# Side-chain variants of a minibinder against an activator of Hsp90 ATPase homologue

An isoleucine on a β-strand stands out among the largely acidic residues of this binding site. The target is the Activator of Hsp90 ATPase homologue 1/2-like C-terminal domain-containing protein from Planctomycetales, and the binder is a 91-residue minibinder. All structures are computed, and every outcome reflects a prediction about the interface rather than a measurement of binding.

Target sequence: MVAESSEEKLVLRRHYAAVPEVVFQVWTTPDSMRRWFRPSQEFTHQLIEIDLRVGGQYRVSFESPEGIVDVLTGEFLEVAPPHKLVYSWIWEEPNEHAGIETQVTVEFLEQDGGTELVLTHERFTKPDMKERHLGGWSGALDLLSESCDR

Starting binder sequence: SLLAGNLSPEEKEELKIQYGIVAELINPLDRLLREVRAIFDEARAAYGNDPEDPEVKKINAELKAVAQVFKKRIKFLYGIFFELKEILDAN

Here is the predicted structure of the unmutated complex.
């Protein structure tokens, strides 16, 4: 247990050739998410549901090639297309971090005719939680290039 | 199993214990698998991650064999996990 830890966070930055409107749409469209929103290409989704509005909820499953199923849920706290999303991020059992509410902020900033994406994931409360999410996000953001860099 | 709706308080409490045990078996197995994959990733990197290199092909084949062992155990545990959850949710 990390009893006295301050809130830990990740900040990831990526540049994509597509404009913010396109990157935002790829980020939020279930068919697009099936291609990028996974730690690697070997993962699949049984379920992607999104109600993209403030107070709307989302639920996404991730299945590893070995059959580990992680289910992610959350609520949209801010929806400001094409430039910003804020949403909560909570894993379901039996995930080792189940029930711990964290928060994701994604900014889609115009840069050089494309997009600088700035992802902030915060409120991690366990020692290894941040590092696991860094790995997953790095893989997903690399896959996002396939839809956003032509 | 047709255990839903027929549980004594004692039986329900025992199933809650078994549910927790199964969940605690899944997590270490998942963690171990991630550690195994990291070892294989490091081994492939020693050969430049070239998918045509005979040593990379051998490493990938070994990982596939190990992963199948994990897959069988994971599938078995999730089967039990979801059955227990369904029974407990019904009671």
């Amino acid at each position: 247990m990390v009893a006295e830890s301050s809130e830990e966070k990740l900040v990831l930055r990526r540049h994509y050739a597509a404009v913010p409107e396109v990157v935002f749409q790829v980020w939020t469209t279930p068919d697009s998410m099936r291609r990028w929103f996974r730690p690697s290409q070997e993962f699949t989704h049984q379920l992607i549901e999104i109600d993209l509005r403030v107070g709307g909820q989302y639920r996404v499953s991730f299945e590893s090639p070995e059959g580990i199923v992680d289910v992610l849920t959350g609520e949209f706290l801010e929806v400001a297309p094409p430039h910003k999303l804020v949403y909560s991020w909570i894993w379901e059992e039996p995930n080792e971090h189940a029930g711990i509410e964290t928060q994701v902020t994604v900014e889609f900033l115009e840069q050089d005719g494309g997009t600088e994406l700035v992802l902030t994931h915060e409120r991690f409360t366990k020692p290894d939680m941040k590092e696991r999410h860094l790995g997953g996000w790095s893989g997903a953001l690399d896959l996002l290039s396939e839809s956003c860099d032509r | 199993s047709l255990l839903a709706g027929n549980l004594s308080p004692e039986e329900k409490e025992e199933l809650k214990i078994q549910y927790g045990i199964v969940a605690e078996l899944i997590n270490p197995l998942d963690r171990l698998l991630r550690e195994v994959r990291a070892i294989f990733d490091e081994a492939r990197a020693a050969y430049g991650n070239d998918p045509e290199d005979p040593e990379v092909k051998k490493i990938n084949a070994e990982l596939k064999a190990v992963a199948q062992v994990f897959k069988k155990r994971i599938k078995f545990l999730y089967g039990i996990f979801f059955e227990l959850k369904e029974i407990l949710d019904a009671n």

The target's isoleucine, I68, follows a turn formed by P65, E66 and G67, and a separate loop carries E93 and P94. The binder meets this surface with helix 1 (including positions 18 to 37) and helix 2 (including positions 67 to 85). Each variant mutates the current lead, the best binder so far, and is compared with it.

1. I to F at position 74 raises predicted affinity and gives a new lead. The isoleucine lay against the target's E66, G67 and I68, and the ring rests on G67 and I68. Its flat face may suit the backbone left exposed by glycine. Elsewhere, binder K75 gains a salt bridge to target E63 and binder F82 reaches target V69, while binder D30 loses its salt bridge to target R132.

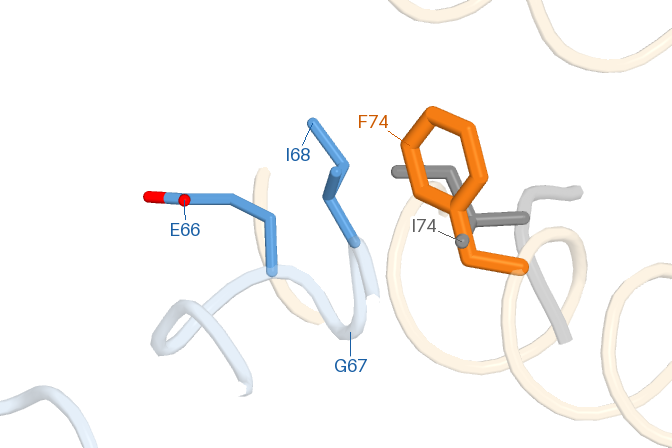
I to F at position 74, with the old side chain in gray, the new one in orange and target residues E66, G67 and I68 in blue. These views use one predicted model apiece and draw its polar contacts as dashes; the text goes by what most predictions agree on, which may be fewer bonds.

2. K to N at position 71, with F to H at position 74, makes predicted affinity far lower. In the current lead, K71 touches target E66 and F74 covers target G67 and I68. The variant cannot be placed reliably on the target, and this comparison does not separate the two mutations.

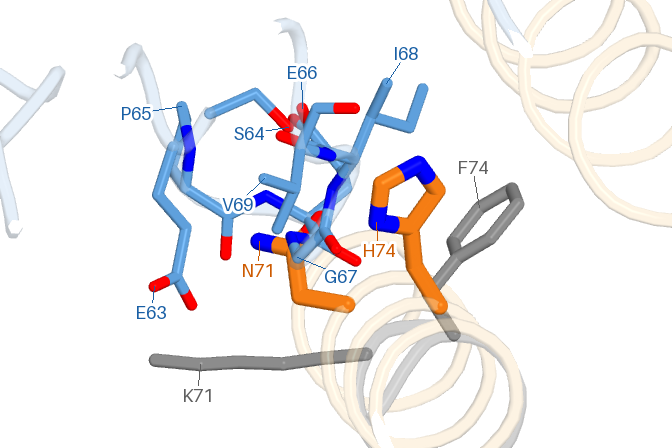
K to N at position 71 and F to H at position 74, overlaid on the earlier pose, with target residues E63 through V69.

3. F to H at position 74, with F to Y at position 81, also gives far lower predicted affinity. F81 lay against target E93 and P94, but the new contacts are unknown because no dependable binding mode emerges. Histidine is common to this variant and the previous one, which suggests, without isolating it, that a polar ring is poorly suited to target G67 and I68.

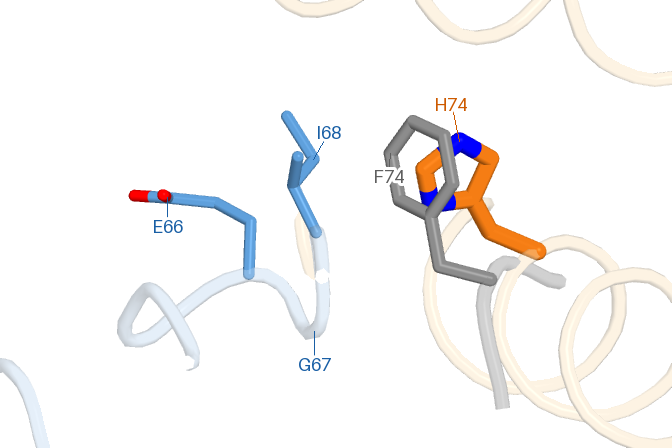
F to H at position 74, overlaid on the earlier pose, with target E66, G67 and I68.

4. With D to K at position 30, predicted affinity is higher, and the mutation is carried forward. Both side chains touch target I68, so direct contacts do not explain the gain. Removing a negative charge from a helix that faces an acidic surface is a plausible cause.

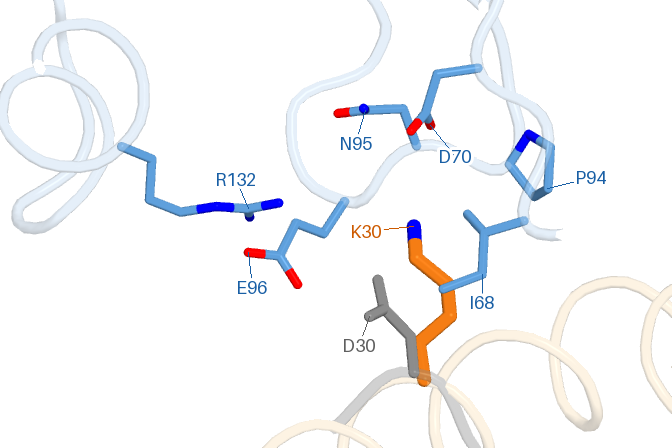
D to K at position 30, with target I68, D70, P94, N95, E96 and R132.

5. K to I at position 30 leaves predicted affinity about the same, so K30 stays. Isoleucine keeps the contact with target I68, although binder K75 loses its salt bridge to target E63. Since an uncharged residue serves equally well, the preceding gain probably owes more to losing aspartate than to adding a positive charge.

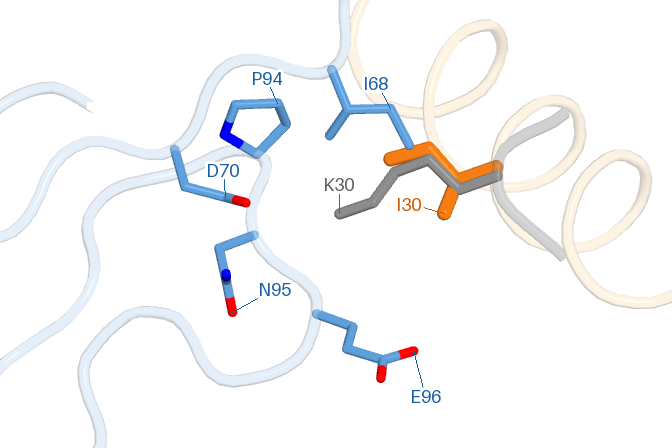
K to I at position 30, with target I68, D70, P94, N95 and E96.

6. K to N at position 71, now alone, has little effect on predicted affinity and is not retained. Asparagine preserves the packing and backbone hydrogen bond with target E66 and adds a hydrogen bond to the backbone of target P65. Its tolerance here further implicates H74 in variant 2.

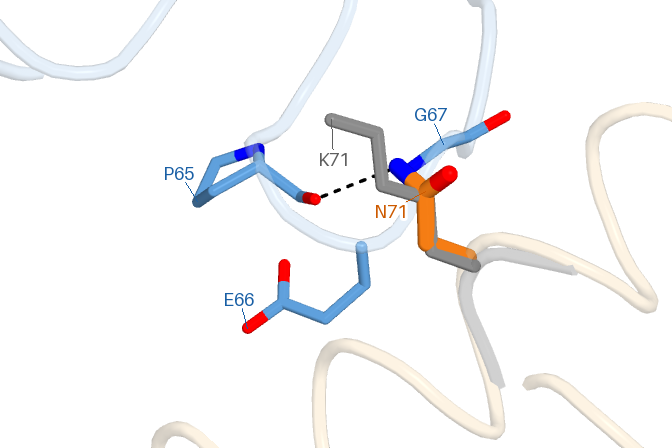
K to N at position 71, with target P65, E66 and G67.

7. After Y to F at position 78, predicted affinity is essentially unchanged, and the current lead keeps tyrosine. Either ring sits against target I68, V69 and P94, but phenylalanine lacks the hydroxyl that bonds to the V69 backbone. That hydrogen bond therefore appears dispensable.

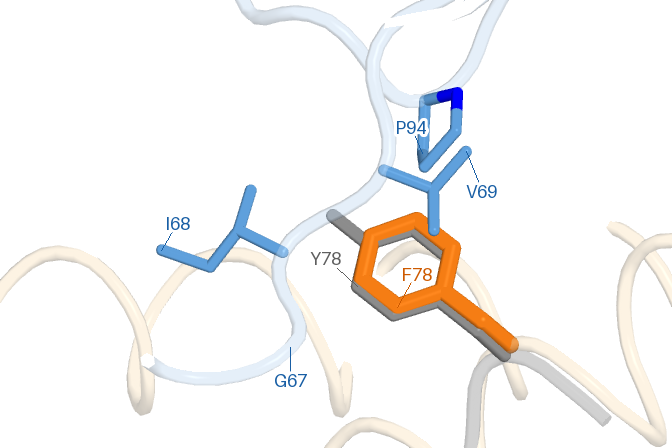
Y to F at position 78, with target G67, I68, V69 and P94.

8. L to K at position 33 lowers predicted affinity and is dropped. Leucine rests against target E66, whereas lysine touches both E66 and I68 without forming a salt bridge. The likely cost is that of partly burying a charge without a partner, even on an acidic surface.

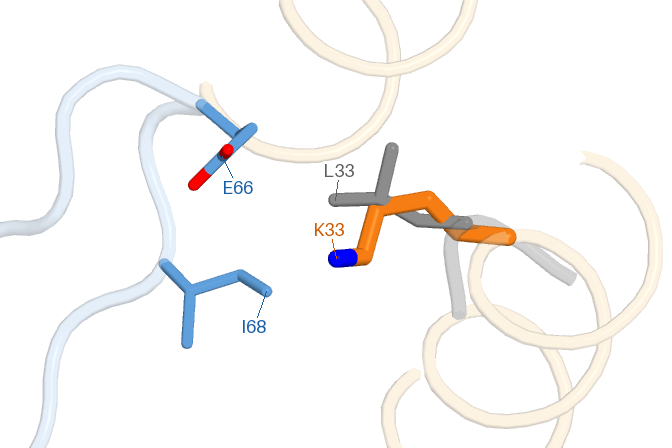
L to K at position 33, with target E66 and I68.

9. Y to K at position 19 and K to R at position 71 together yield higher predicted affinity, and both enter the current lead. K19 replaces a hydrogen bond to target E93 with a salt bridge. R71 still touches target E66, giving up the backbone hydrogen bond there while gaining a salt bridge to E63 and a hydrogen bond to the P65 backbone. Binder I26 and N27 lose their contacts with target P94. Better charge pairing may explain the gain, but neither mutation can be credited alone.

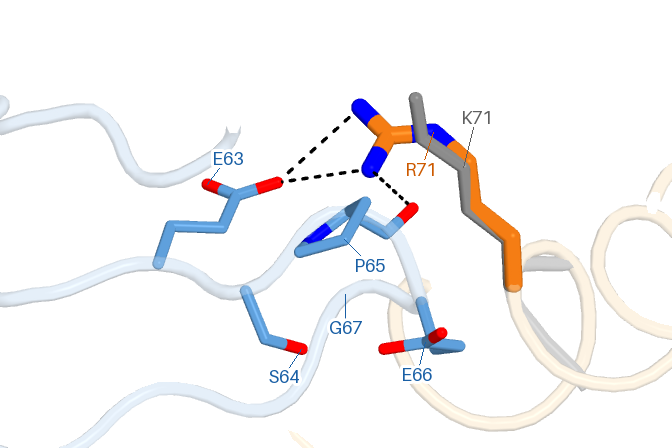
K to R at position 71, with target residues E63 through G67.

10. Q to L at position 18 makes no appreciable difference to predicted affinity and is not kept. Neither side chain maintains contact with the target, which probably explains why polarity matters little at this point on helix 1.

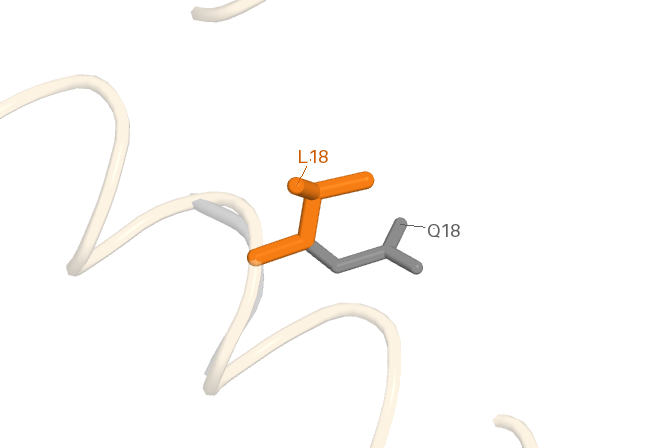
Q to L at position 18, with no target residue near enough to be drawn.

11. For F to H at position 81, predicted affinity holds steady, and F81 remains. Histidine stays against target P94 and exchanges packing on target E93 for a hydrogen bond to its backbone. Binder I26 also regains contact with P94. This loop seems able to accommodate a polar ring, perhaps because it offers a bonding partner.

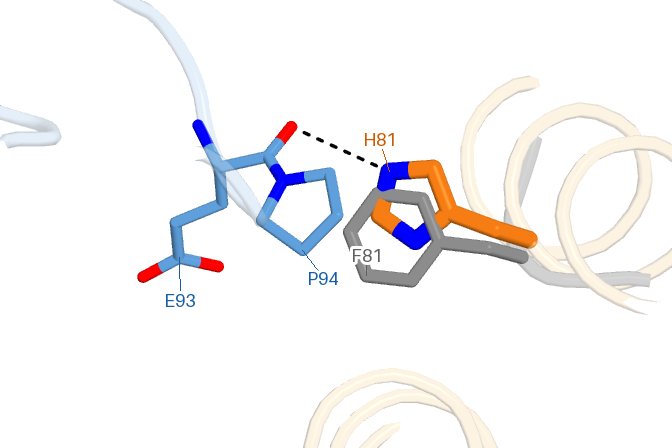
F to H at position 81, with target E93 and P94.

12. R to E at position 34 gives similar predicted affinity, leaving the current lead in place. Arginine sat near the like charge of target R132, and glutamate turns that encounter into a salt bridge. The contacts do not explain the lack of benefit, although salt bridges exposed to water often contribute little.

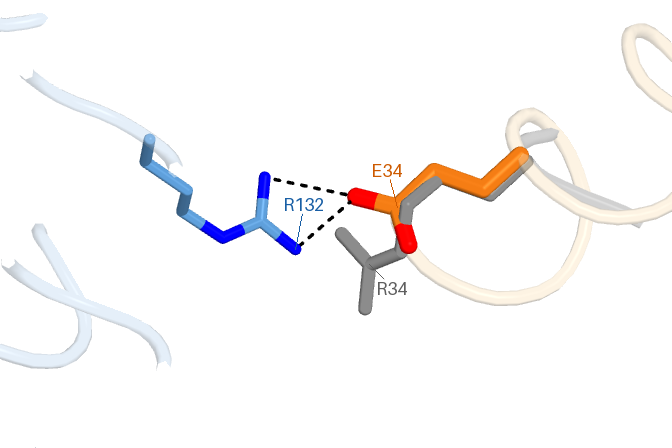
R to E at position 34, with target R132.

13. R to Y at position 71 scarcely alters predicted affinity and is not adopted. The salt bridge to target E63 and the hydrogen bond to P65 disappear. Tyrosine instead lies along target E66 and G67, and its backbone bonds to that of E66. Packing may compensate for the lost polar contacts, and a positive charge appears unnecessary here.

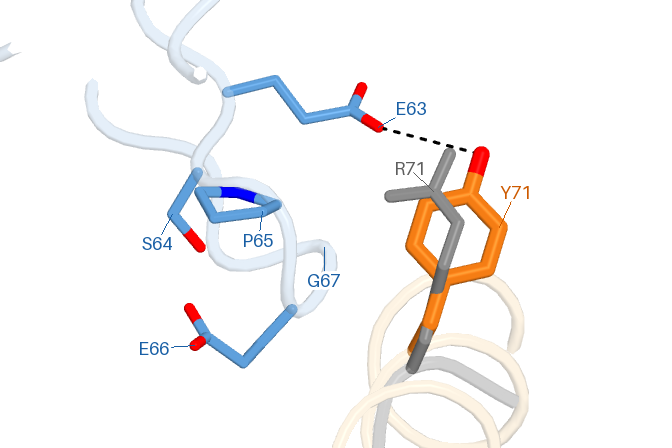
R to Y at position 71, with target residues E63 through G67.

14. With Y to E at position 78, predicted affinity is far lower. Glutamate still touches target I68 and V69 and bonds to the V69 backbone, but it does not reach P94 as tyrosine did. Binder F74 also loses contact with target G67. The penalty probably comes from removing a ring that spans strand and loop, perhaps compounded by placing a charge among nonpolar residues.

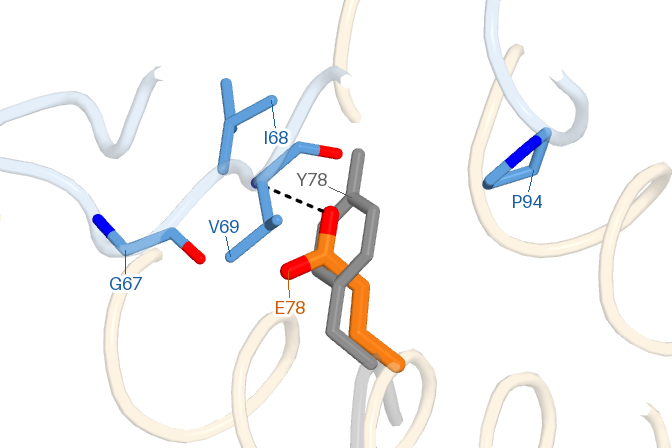
Y to E at position 78, with target G67, I68, V69 and P94.

15. Combining L to K at position 33 with R to Q at position 71 lowers predicted affinity sharply. The binder shifts on the target, and both positions leave target E66. K33 pairs with target E101, while Q71 lies against target I90 and E92 and bonds to the backbone of W91. K33 was already unfavorable in variant 8, but Q71 is untested alone, so the loss cannot be apportioned.

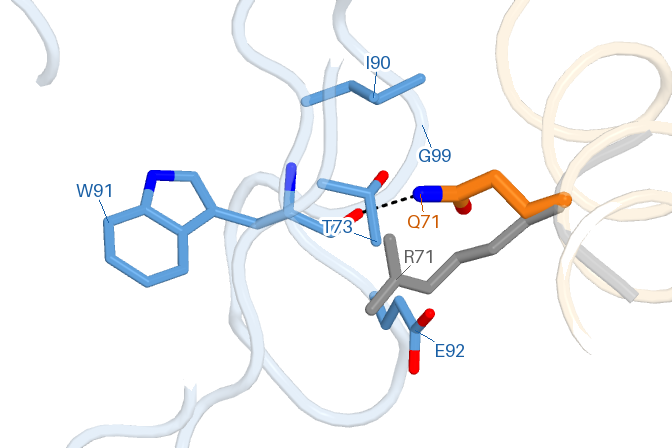
R to Q at position 71, with the old binder overlaid on the new pose beside target T73, I90, W91, E92 and G99.

16. Y to N at position 78 results in far lower predicted affinity. Asparagine bonds to the backbone of target G67 and still touches V69, but gives up I68 and P94. Because a neutral residue also fares badly where phenylalanine was tolerated, lost ring packing is a better general explanation at this position than charge.

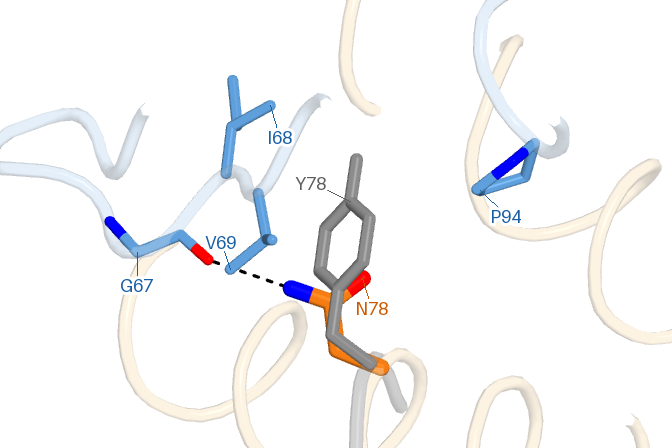
Y to N at position 78, with target G67, I68, V69 and P94.

17. R to V at position 37 leaves predicted affinity roughly level and is not carried forward. The short valine makes no lasting target contact, so the salt bridge to target E66 is lost, and binder F74 also ceases to touch E66. Neither interaction seems to contribute much.

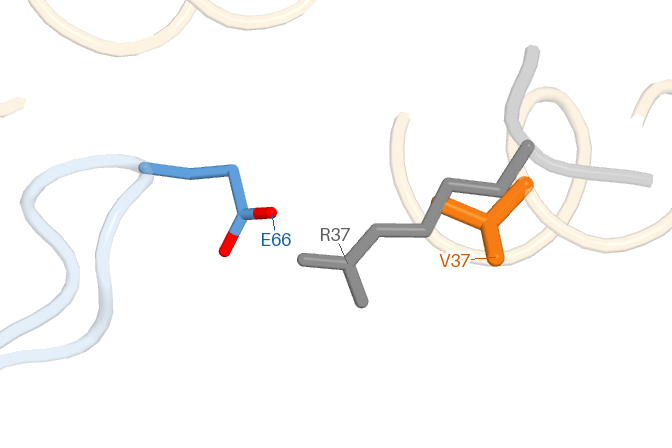
R to V at position 37, with target E66.

The best design overall is variant 9, which has a confidently modelled interface and far higher predicted affinity than the start. It carries Y to K at position 19, D to K at position 30, K to R at position 71 and I to F at position 74.

Final binder sequence: SLLAGNLSPEEKEELKIQKGIVAELINPLKRLLREVRAIFDEARAAYGNDPEDPEVKKINAELKAVAQVFRKRFKFLYGIFFELKEILDAN

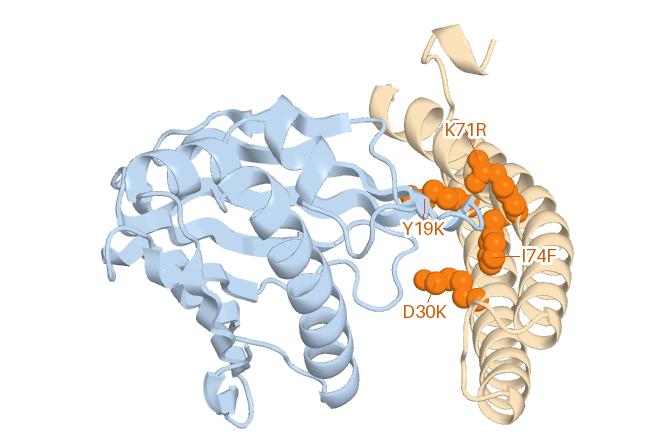
The final complex, with the target in pale blue, the binder in pale orange and the side chains that differ from the start as orange spheres.

The predictions favor an interface carried by aromatic rings on binder helix 2: phenylalanine at position 74 over target G67 and I68, and tyrosine or phenylalanine at position 78 across target I68, V69 and P94. On helix 1, they prefer leucine to lysine at position 33, and lysine or isoleucine to aspartate at position 30. Binder K19 and R71 are favored as a pair, facing target E93 and E63, although position 71 also accepts tyrosine and, in an earlier lead, asparagine. Binder positions 18, 34, 37 and 81 tolerate the single mutations tried, and an extra salt bridge or hydrogen bond does not reliably raise predicted affinity. The choices predicted to be most worth avoiding are small polar or acidic residues at position 78, aspartate at 30, lysine at 33 and, probably, histidine at 74.